# Reading an Antibody Interface on Acylphosphatase

The target is an acylphosphatase from the Terrabacteria group: MEAVHLLVSGTVQGVGYRAACRRAAESAGATGWVRNLDDGRVEAVVAGSREAVEAMVVWCHEGPRAAVVDRVEAAPLDAPPPGLADRFEVR

The starting antibody, given as its heavy-chain and light-chain variable domains: VH: QVQLVQSGAEVKKPGASVKVSCKASGYDFTNDLIHWVRQAPGQGLEWMGYILPKKGFVEYNQKFKDRVTMTRDTSTSTVYMELSSLRSEDTAVYYCARGRILFPEDNYWGQGTLVTVSS VL: DVVMTQSPLSLPVTLGQPASISCRSSQSLDHYLSELFLHWFQQRPGQSPRRLIYKVSNRDSGVPDRFSGSGSGTDFTLKISRVEAEDVGVYYCSQVLNQLLTFGGGTKVEIK

Predicted starting complex, target first:
Amino acid sequence: MEAVHLLVSGTVQGVGYRAACRRAAESAGATGWVRNLDDGRVEAVVAGSREAVEAMVVWCHEGPRAAVVDRVEAAPLDAPPPGLADRFEVR
Amino acid sequence: QVQLVQSGAEVKKPGASVKVSCKASGYDFTNDLIHWVRQAPGQGLEWMGYILPKKGFVEYNQKFKDRVTMTRDTSTSTVYMELSSLRSEDTAVYYCARGRILFPEDNYWGQGTLVTVSS
Amino acid sequence: DVVMTQSPLSLPVTLGQPASISCRSSQSLDHYLSELFLHWFQQRPGQSPRRLIYKVSNRDSGVPDRFSGSGSGTDFTLKISRVEAEDVGVYYCSQVLNQLLTFGGGTKVEIK
């Protein structure tokens, strides 16, 4: 069980990014959450198998069709954060 | 077995462009990333950038961003690095290397491609 | 930008003796990331680089146990407990931060 913290920069808000991220996470079998930050970035925590977490990092570089991703900052976490819901959440 | 096979050596004049290919086999090419690293004669390793082949996302070392273009052809499992406006200091061996996007446990290098820039 | 500084630049050693190579990172912006993605590469004469150690201290498959890595923070070390003739080459440390790859300047190991 792995986890990663993600910050996504670019034209990533107002383009359906969070909804698409949840769908990708559900398809990959990952849990966690995604939210918009006040500075225009998208923040996520993703937890799951090593393969699921890496697939989600790759997906975050793409985003939905309307997004233009400039940078993804990915930091592995020591352990999945406590208190994650059973399903991937949009926050 | 995982293999990265690069195109052959090239000789170019200053101001020309070079395009080096790197063909991947033995794994799912579209799910990892490919780095490009060069090494001038007698010098160390210099990272140029990476490509995520699935959708072609690229990130370049700032030093090269105005002259480098990385592309892929998923149907042939091949990535390309093109360097334009060549100068004599671009003479180097150019390597492609496979990495995982997040976890570092797998690492494979191509054999290298010598590019010589001379007048 | 992260700068990786290696010392020494040249390391002549006697066969069978130990060798030690230092690597210092200019940034310890996140101690956790520095330790996770600090790697060591060997490049024998005329060959492509080969990774020896990943994540500070983990030997890659097929790497002899005379190679070991250690360190934390900004200071890291590669040791060869007893140098063999096949260990001649240039050794590089590297750090990966947000998929960006940085190499040290290299340490040339030679038999004297």
């Amino acid at each position: 069980m792995e986890a990663v913290h993600l910050l996504v920069s670019g034209t990533v808000q107002g383009v359906g990014y969070r909804a698409a991220c949840r769908r990708a996470a559900e398809s990959a079998g990952a849990t966690g959450w995604v939210r918009n930050l006040d500075d225009g970035r998208v923040e996520a925590v993703v937890a799951g198998s090593r393969e699921a977490v890496e697939a989600m990092v790759v997906w975050c570089h793409e985003g939905p069709r309307a997004a233009v991703v400039d940078r993804v900052e990915a930091a592995p976490l020591d352990a999945p954060p406590p208190g994650l819901a059973d399903r991937f959440e949009v926050r | 077995q995982v293999q990265l096979v690069q195109s052959g050596a090239e000789v170019k004049k200053p101001g020309a462009s070079v395009k080096v290919s790197c063909k991947a086999s033995g794994y799912d090419f579209t799910n990892d990333l490919i780095h490009w690293v060069r090494q001038a004669p007698g010098q160390g390793l210099e990272w140029m950038g990476y490509i995520l082949p699935k959708k072609g996302f690229v990130e370049y070392n700032q030093k090269f961003k105005d002259r480098v273009t990385m592309t892929r052809d998923t149907s042939t499992s091949t990535v390309y690095m093109e360097l334009s406006s060549l100068r004599s200091e671009d003479t180097a061996v150019y390597y492609c290397a496979r990495g995982r996007i997040l976890f570092p446990e797998d690492n494979y290098w191509g054999q290298g491609t010598l590019v010589t820039v001379s007048s | 930008d992260v700068v990786m500084t290696q010392s020494p630049l040249s390391l002549p050693v006697t066969l069978g003796q130990p060798a030690s190579i230092s690597c210092r990172s200019s940034q310890s912006l996140d101690h956790y990331l520095s330790e996770l993605f600090l790697h060591w590469f060997q490049q024998r004469p005329g060959q492509s680089p080969r990774r020896l150690i990943y994540k500070v201290s983990n030997r890659d498959s097929g790497v002899p146990d005379r190679f070991s890595g250690s360190g934390s923070g900004t200071d890291f070390t590669l040791k060869i407990s007893r140098v063999e003739a096949e260990d001649v080459g240039v050794y590089y440390c590297s750090q990966v931060l947000n998929q960006l790859l940085t190499f040290g300047g290299g340490t040339k190991v030679e038999i004297k």

## The site: one helix and one strand

Acylphosphatases are small enzymes that hydrolyze acyl phosphates. The antibody faces two neighboring elements of this one: a helix that presents Arg50, Val53, Glu54, Val57, Val58, His61 and Glu62, and a strand running from Asp70 to Pro76. No one has measured binding here; both the structures and the effects described below are computed by a structure prediction model.

In the starting model the heavy chain covers the helix. Heavy-chain Ile101 packs against target Val57 and Val58, while heavy-chain Arg100 and Glu105 form salt bridges with target Glu54 and Arg50. Heavy-chain Tyr50, Leu52 and Phe57 gather around target His61. Heavy-chain Leu102 reaches target Val4, Ala74 and Pro76, and the light chain follows the strand, with Asn98 beside target Glu73. The surface is therefore mixed, with greasy patches bordered by charges.

Each design below changes the parent sequence, meaning the best design so far, and replaces it only if it is superior by the score. Residues are numbered sequentially along each chain.

## Light-chain CDR1 at the end of the strand

The first design combines two light-chain substitutions, H31Y + L33I. It is computed to be favorable, by a clear margin, and becomes the parent sequence. Light-chain His31 has no steady contact with the target, and neither does the tyrosine that replaces it. Light-chain Leu33 packs on target Ala75, whereas Ile33 sits against target Asp78. Both residues at position 33 are hydrophobic, so the character of the contact changes little. The contacts do not explain the gain, and the pair does not show which substitution provides it.

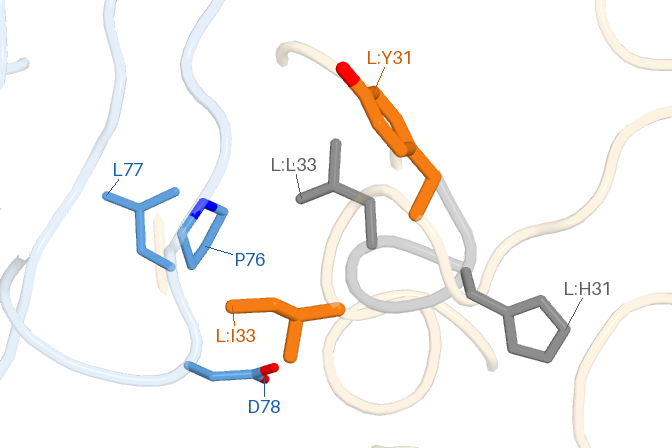
Light-chain L33I and H31Y near target Pro76, Leu77 and Asp78, with the old side chains in gray, the new ones in orange and the target's residues in blue; the old binder is laid onto the new pose. Throughout, dashed lines are the polar contacts of just the one model drawn; the text follows the consensus of the predictions, so the two can differ.

## Heavy-chain CDR2 and light-chain CDR3 along the strand

The next design joins heavy-chain F57L to light-chain N98D. Its predicted effect is strongly negative, and the parent sequence stays. Heavy-chain Phe57 packs on target His61, Val69 and Asp70; light-chain Asn98 packs on target Glu73, and its side chain hydrogen-bonds to the backbone of Ala74. The model cannot place either replacement with confidence. An aspartate at position 98 would bring negative charge toward Glu73, which may be part of the problem, but the two substitutions are not separated.

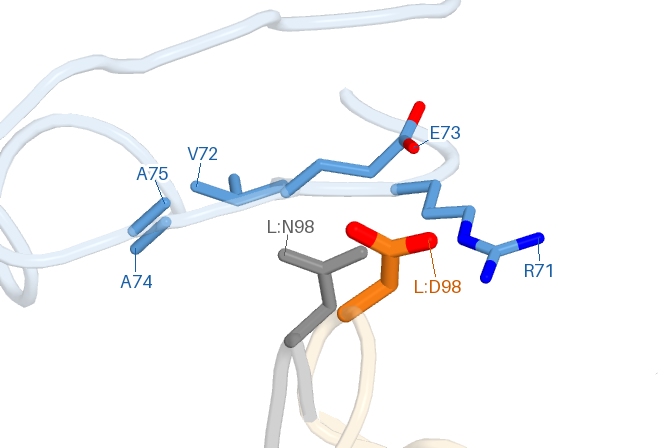
Light-chain N98D near target Glu73 and Ala74, with the variant laid onto the earlier design's pose.

Heavy-chain E59R is tested alone. It is predicted to weaken binding greatly and is not kept. In the parent sequence, heavy-chain Glu59 packs on target Arg71 and forms a salt bridge with it. Arginine reverses the charge, and its position in the model is uncertain. The likely reason for the loss is simple: two positive side chains would now face each other where opposite charges had paired.

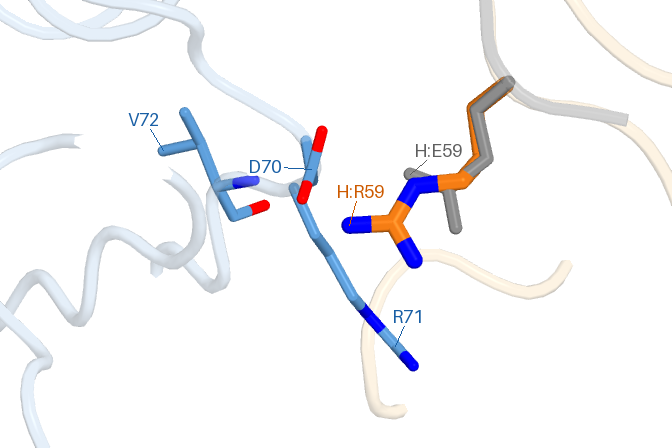
Heavy-chain E59R near target Asp70, Arg71 and Val72, with the variant laid onto the earlier design's pose.

Heavy-chain F57Y adds only a hydroxyl group to the ring. Even so, it is far inferior by the score, and the parent sequence is retained. Tyr57 still packs on target His61 and gains a side-chain hydrogen bond to the backbone of Asp70, but the packing on Val69 and Asp70 is no longer seen. Elsewhere, heavy-chain Tyr50 loses its hydrogen bond to His61, and heavy-chain Leu102 loses its packing on Ala74. The added polar group may suit this largely hydrophobic contact poorly, and the new hydrogen bond does not make up for it.

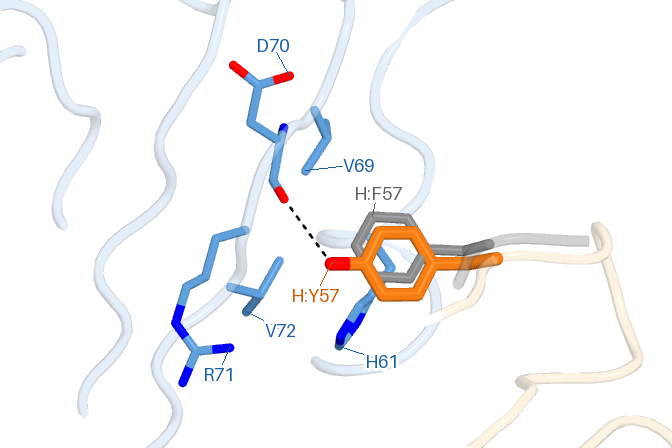
Heavy-chain F57Y near target His61, Val69 and Asp70.

Two light-chain substitutions come next, Y32I + N98K. The pair is computed to be strongly unfavorable and is set aside. Light-chain Tyr32 packs on target Ala75; Ile32 turns up against Leu77 and Asp78 instead. Lys98 keeps the packing on target Glu73 and adds a salt bridge, as its positive charge allows. Missing, however, are the Asn98 hydrogen bond to the backbone of Ala74 and the nearby one from light-chain Gln99 to the backbone of Val72. A plausible reading is that the new salt bridge does not repay these lost hydrogen bonds, though the share due to Y32I is unknown.

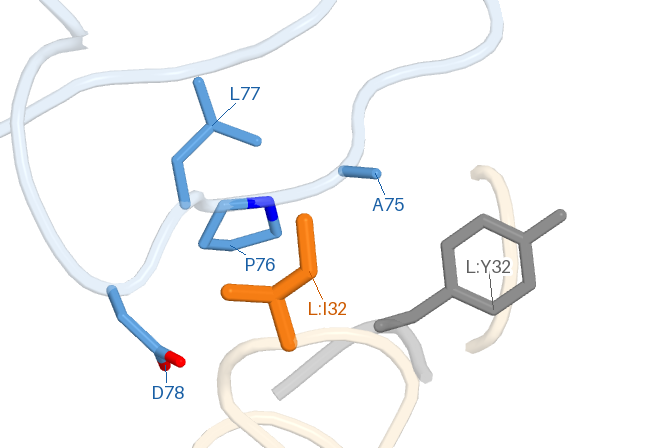
Light-chain Y32I near target Ala75, Pro76, Leu77 and Asp78.

## Heavy-chain Leu52 beside His61

Heavy-chain L52R is a single substitution, and its predicted effect is negative by a wide margin. The parent sequence does not change. Leu52 packs on target His61, and the model finds no dependable position for the arginine. A long, charged side chain is probably a poor substitute for a compact hydrophobic one at this contact.

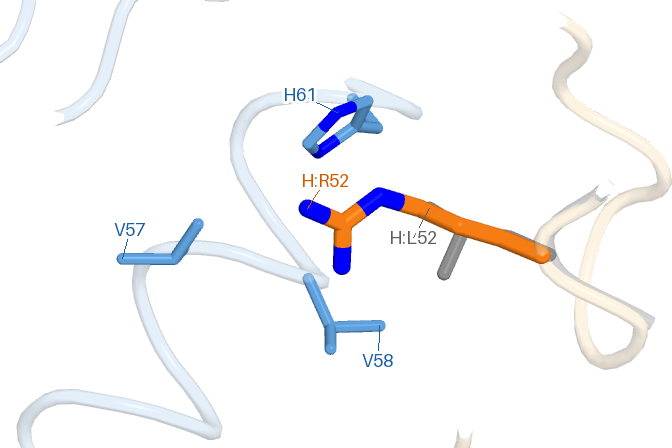
Heavy-chain L52R near target Val57, Val58 and His61, with the variant laid onto the earlier design's pose.

Heavy-chain L52F keeps the hydrophobic character and adds an aromatic ring. It too is predicted to weaken binding by a large amount, so Leu52 remains. The contact with target His61 is not replaced by any that the model places reliably. Hydrophobicity alone is evidently not enough in the prediction; the greater bulk of phenylalanine may be what the site does not accept.

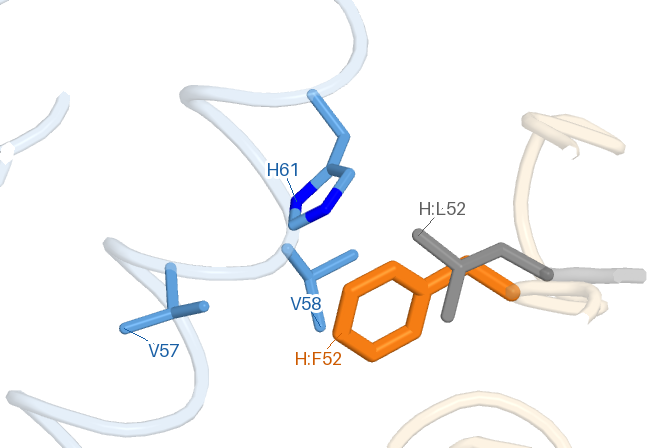
Heavy-chain L52F near target Val57, Val58 and His61.

Heavy-chain L52N is then paired with light-chain L36M. The design is far inferior by the score and is not carried forward. Asparagine replaces the leucine that packs on target His61, while light-chain Leu36 has only a marginal contact with target Pro76. Neither new side chain is confidently positioned. Asparagine is polar and cannot offer the same hydrophobic contact, a likely handicap, but the contribution of L36M cannot be told apart.

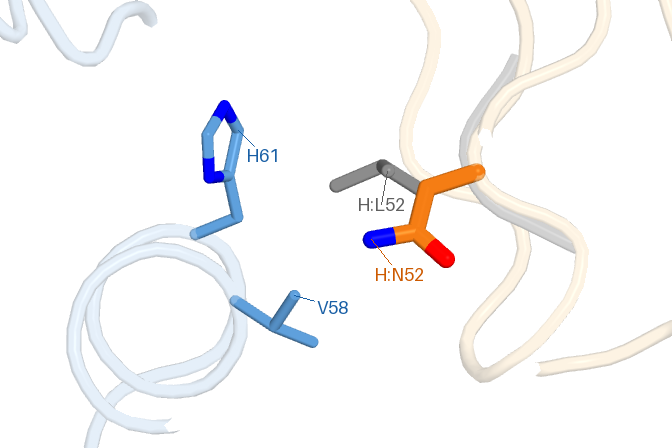
Heavy-chain L52N near target Val58 and His61, with the variant laid onto the earlier design's pose.

## Heavy-chain CDR3 between helix and strand

Heavy-chain L102Y is combined with light-chain Y32W. Together they are computed to be highly unfavorable, and the parent sequence holds. Heavy-chain Leu102 packs on target Val4, Ala74 and Pro76; Tyr102 keeps all three and adds Val53 and Val57. Light-chain Trp32, by contrast, only grazes Pro76, where Tyr32 had packed on Ala75. Three neighboring heavy-chain contacts also vanish: the Tyr50 hydrogen bond to His61, the Ile101 packing on Glu54, and the hydrogen bond from the backbone of Phe103 to Glu54. The larger side chain at 102 may gain its contacts at the expense of these neighbors, although Y32W could also contribute.

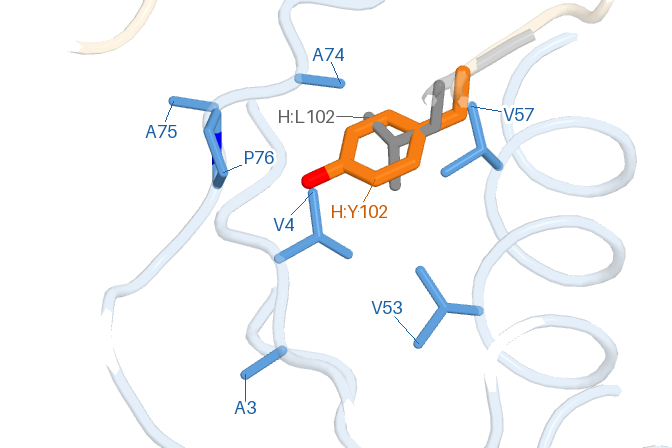
Heavy-chain L102Y near target Val4, Val53, Val57, Ala74 and Pro76.

The following design pairs heavy-chain F57T with light-chain N98Y. The predicted effect is again strongly negative, and neither substitution is kept. The model settles on no reliable position for Thr57 or Tyr98, in place of the Phe57 packing and the Asn98 hydrogen bond described earlier. Threonine is smaller and more polar than phenylalanine, so it probably covers target His61 and Val69 less well. How much of the loss belongs to N98Y remains open.

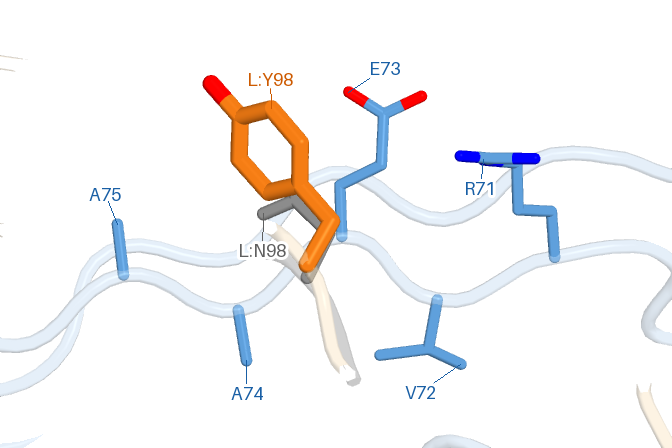
Light-chain N98Y near target Glu73 and Ala74.

Heavy-chain I101V removes a single methylene group. It is predicted to strengthen binding, by a clear margin, and enters the parent sequence. Val101 packs on the same target residues as Ile101: Glu54, Val57 and Val58. The one listed loss lies elsewhere, in the salt bridge between heavy-chain Glu59 and target Arg71. The contacts therefore do not account for the gain; a slightly smaller hydrophobic side chain may simply fit the helix better.

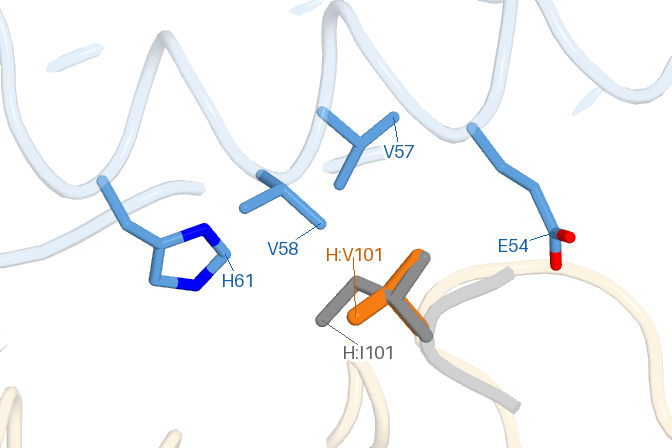
Heavy-chain I101V near target Glu54, Val57, Val58 and His61.

## Heavy-chain CDR1 and the supporting positions

Two heavy-chain substitutions, N31G + L33F, make up the next design. It is predicted to weaken binding severely, and the parent sequence is unchanged. Asn31 makes only slight contact with target Val58, and Leu33 has no steady contact at all. Neither replacement is placed with confidence. With so little contact to lose, the interface itself does not explain the size of the drop.

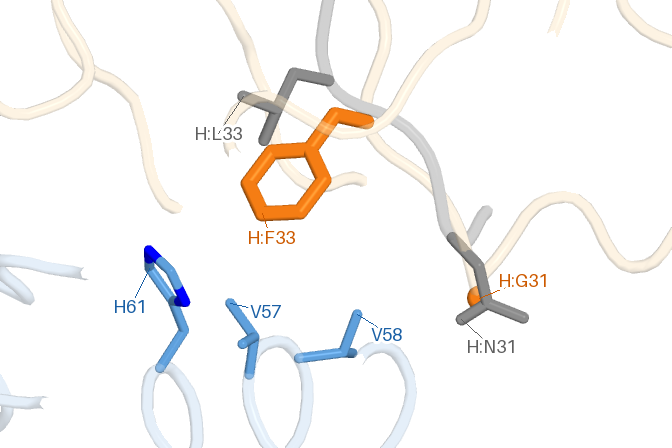
Heavy-chain L33F and N31G near target Val57, Val58 and His61.

Light-chain D60A is inferior by the score, a plain loss though not among the largest, and is not adopted. Neither Asp60 nor Ala60 steadily contacts the target. The only recorded change is distant: heavy-chain Glu59 no longer packs on target Arg71. Nothing in the contacts links this to position 60, so the cause stays unresolved.

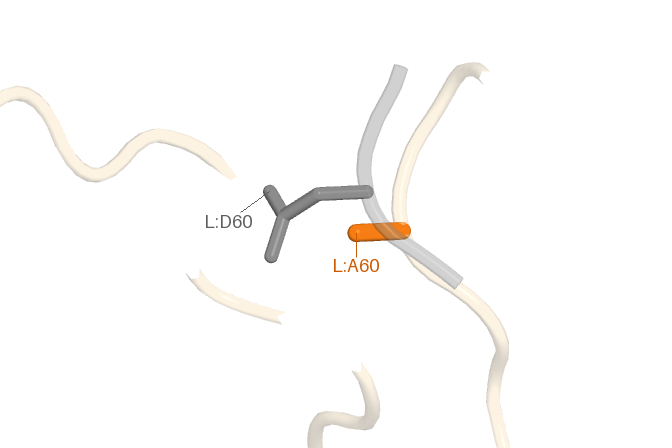
Light-chain D60A, with no target residue close enough to be drawn.

Heavy-chain F57W returns to the residue between target His61 and the strand. It is computed to be very unfavorable, and Phe57 stays. Trp57 packs on His61 but not on Val69 or Asp70. Heavy-chain Tyr50 loses both its hydrogen bond to and its packing on His61, and heavy-chain Leu52 loses Val58. Heavy-chain Asp32 now lies near target Glu54, a pairing of like charges, while light-chain Tyr32 gains a hydrogen bond to target His5. The larger tryptophan may disturb the residues that share His61 with it.

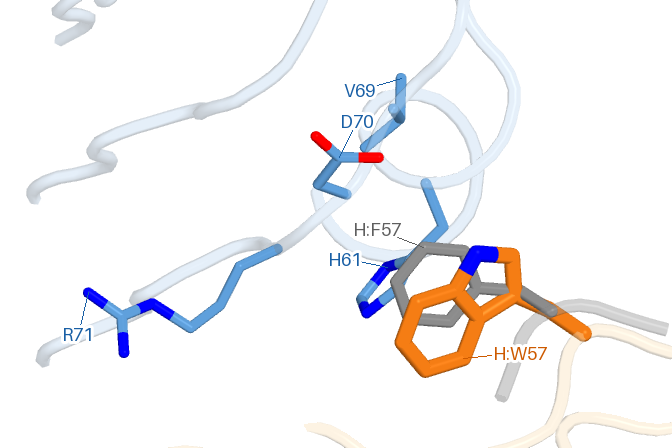
Heavy-chain F57W near target His61, Val69, Asp70 and Arg71.

Light-chain I33V makes a small hydrophobic side chain smaller still. The predicted effect is neutral, and the parent sequence keeps Ile33. Here Ile33 packs on target Pro76, which Val33 hardly reaches. Light-chain Asn98 loses a hydrogen bond to target Glu73, and light-chain Lys55 comes near target Arg50, positive toward positive. That such changes leave the score level suggests that position 33 tolerates either residue.

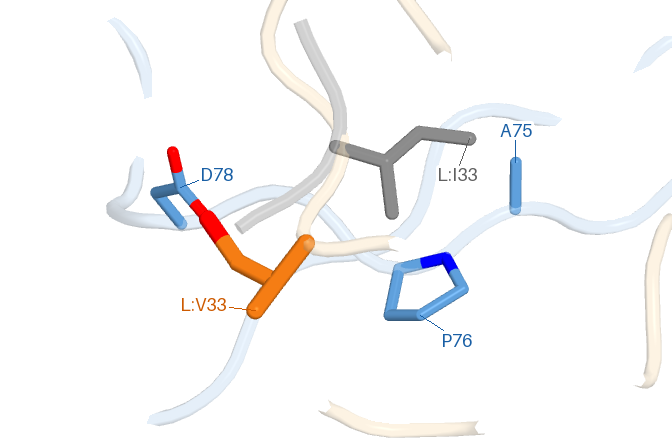
Light-chain I33V near target Ala75, Pro76 and Asp78.

Finally, heavy-chain L33F is joined to heavy-chain N107K. The predicted effect is negative and large, so the parent sequence stands. Phe33 now packs on target His61, while residue 107 lacks a steady target contact before and after. There are gains: heavy-chain Glu59 forms its salt bridge with Arg71, and heavy-chain Leu102 packs on Glu2 and Val53. Against them, heavy-chain Tyr50 loses its packing on His61, and Val101 loses Glu54 and Val58. Phe33 may compete with Tyr50 for His61, but N107K cannot be excluded as a cause.

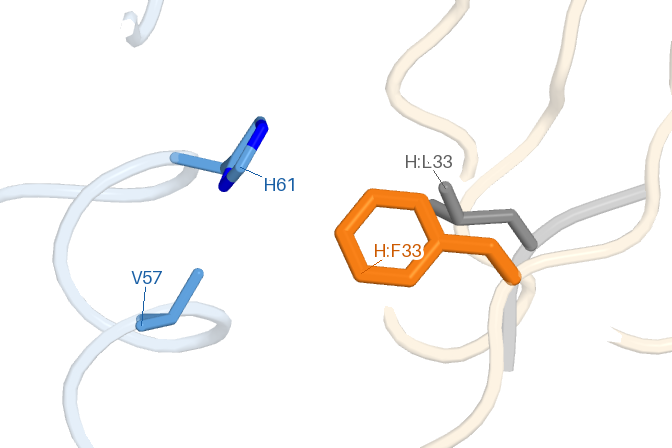
Heavy-chain L33F near target Val57 and His61.

## The final interface

The best design carries light-chain H31Y + L33I and heavy-chain I101V, and is predicted to be far superior to the starting antibody: VH: QVQLVQSGAEVKKPGASVKVSCKASGYDFTNDLIHWVRQAPGQGLEWMGYILPKKGFVEYNQKFKDRVTMTRDTSTSTVYMELSSLRSEDTAVYYCARGRVLFPEDNYWGQGTLVTVSS VL: DVVMTQSPLSLPVTLGQPASISCRSSQSLDYYISELFLHWFQQRPGQSPRRLIYKVSNRDSGVPDRFSGSGSGTDFTLKISRVEAEDVGVYYCSQVLNQLLTFGGGTKVEIK

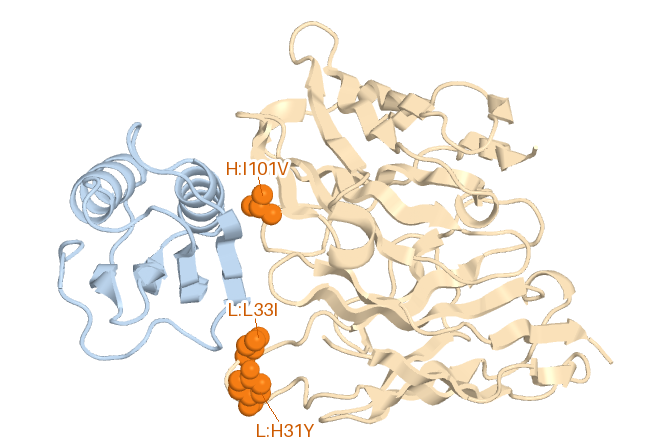
The whole final complex, with the target in pale blue, the binder in pale orange and the side chains that differ from the start as orange spheres.

## What this target wants from a binder

The predictions favor a compact, hydrophobic heavy-chain surface over the helix. Position 101 does best with valine, against target Val57 and Val58. Position 52 favors leucine: arginine and phenylalanine each fail alone in the model, and asparagine fails in a pair. Position 57 favors phenylalanine, packed on target His61, Val69 and Asp70. Tyrosine and tryptophan are each strongly unfavorable there, so aromaticity alone does not suffice; leucine and threonine also score poorly, but only in combinations.

Charge should complement the target. An acid at heavy-chain 59 suits target Arg71, and arginine there is best avoided. Heavy-chain Arg100 and Glu105 pair with target Glu54 and Arg50 in the final model; they were never varied, so keeping them is a sensible inference, not a tested rule.

Along the strand, the predictions favor light-chain Asn98, which can hydrogen-bond to the backbone of target Ala74. Aspartate, lysine and tyrosine all accompany large losses, though always beside another substitution. Light-chain 33 accepts isoleucine or valine about equally. Heavy-chain Leu102 is also worth keeping, with the caution that tyrosine was tried only in a pair.

Last, residues without direct contact still deserve care. Light-chain Asp60 is favored over alanine for reasons the contacts do not reveal, and phenylalanine at heavy-chain 33 appears only in designs predicted to be much weaker. New contacts are not enough by themselves: several designs gain them and still score worse, often as contacts around target His61 disappear.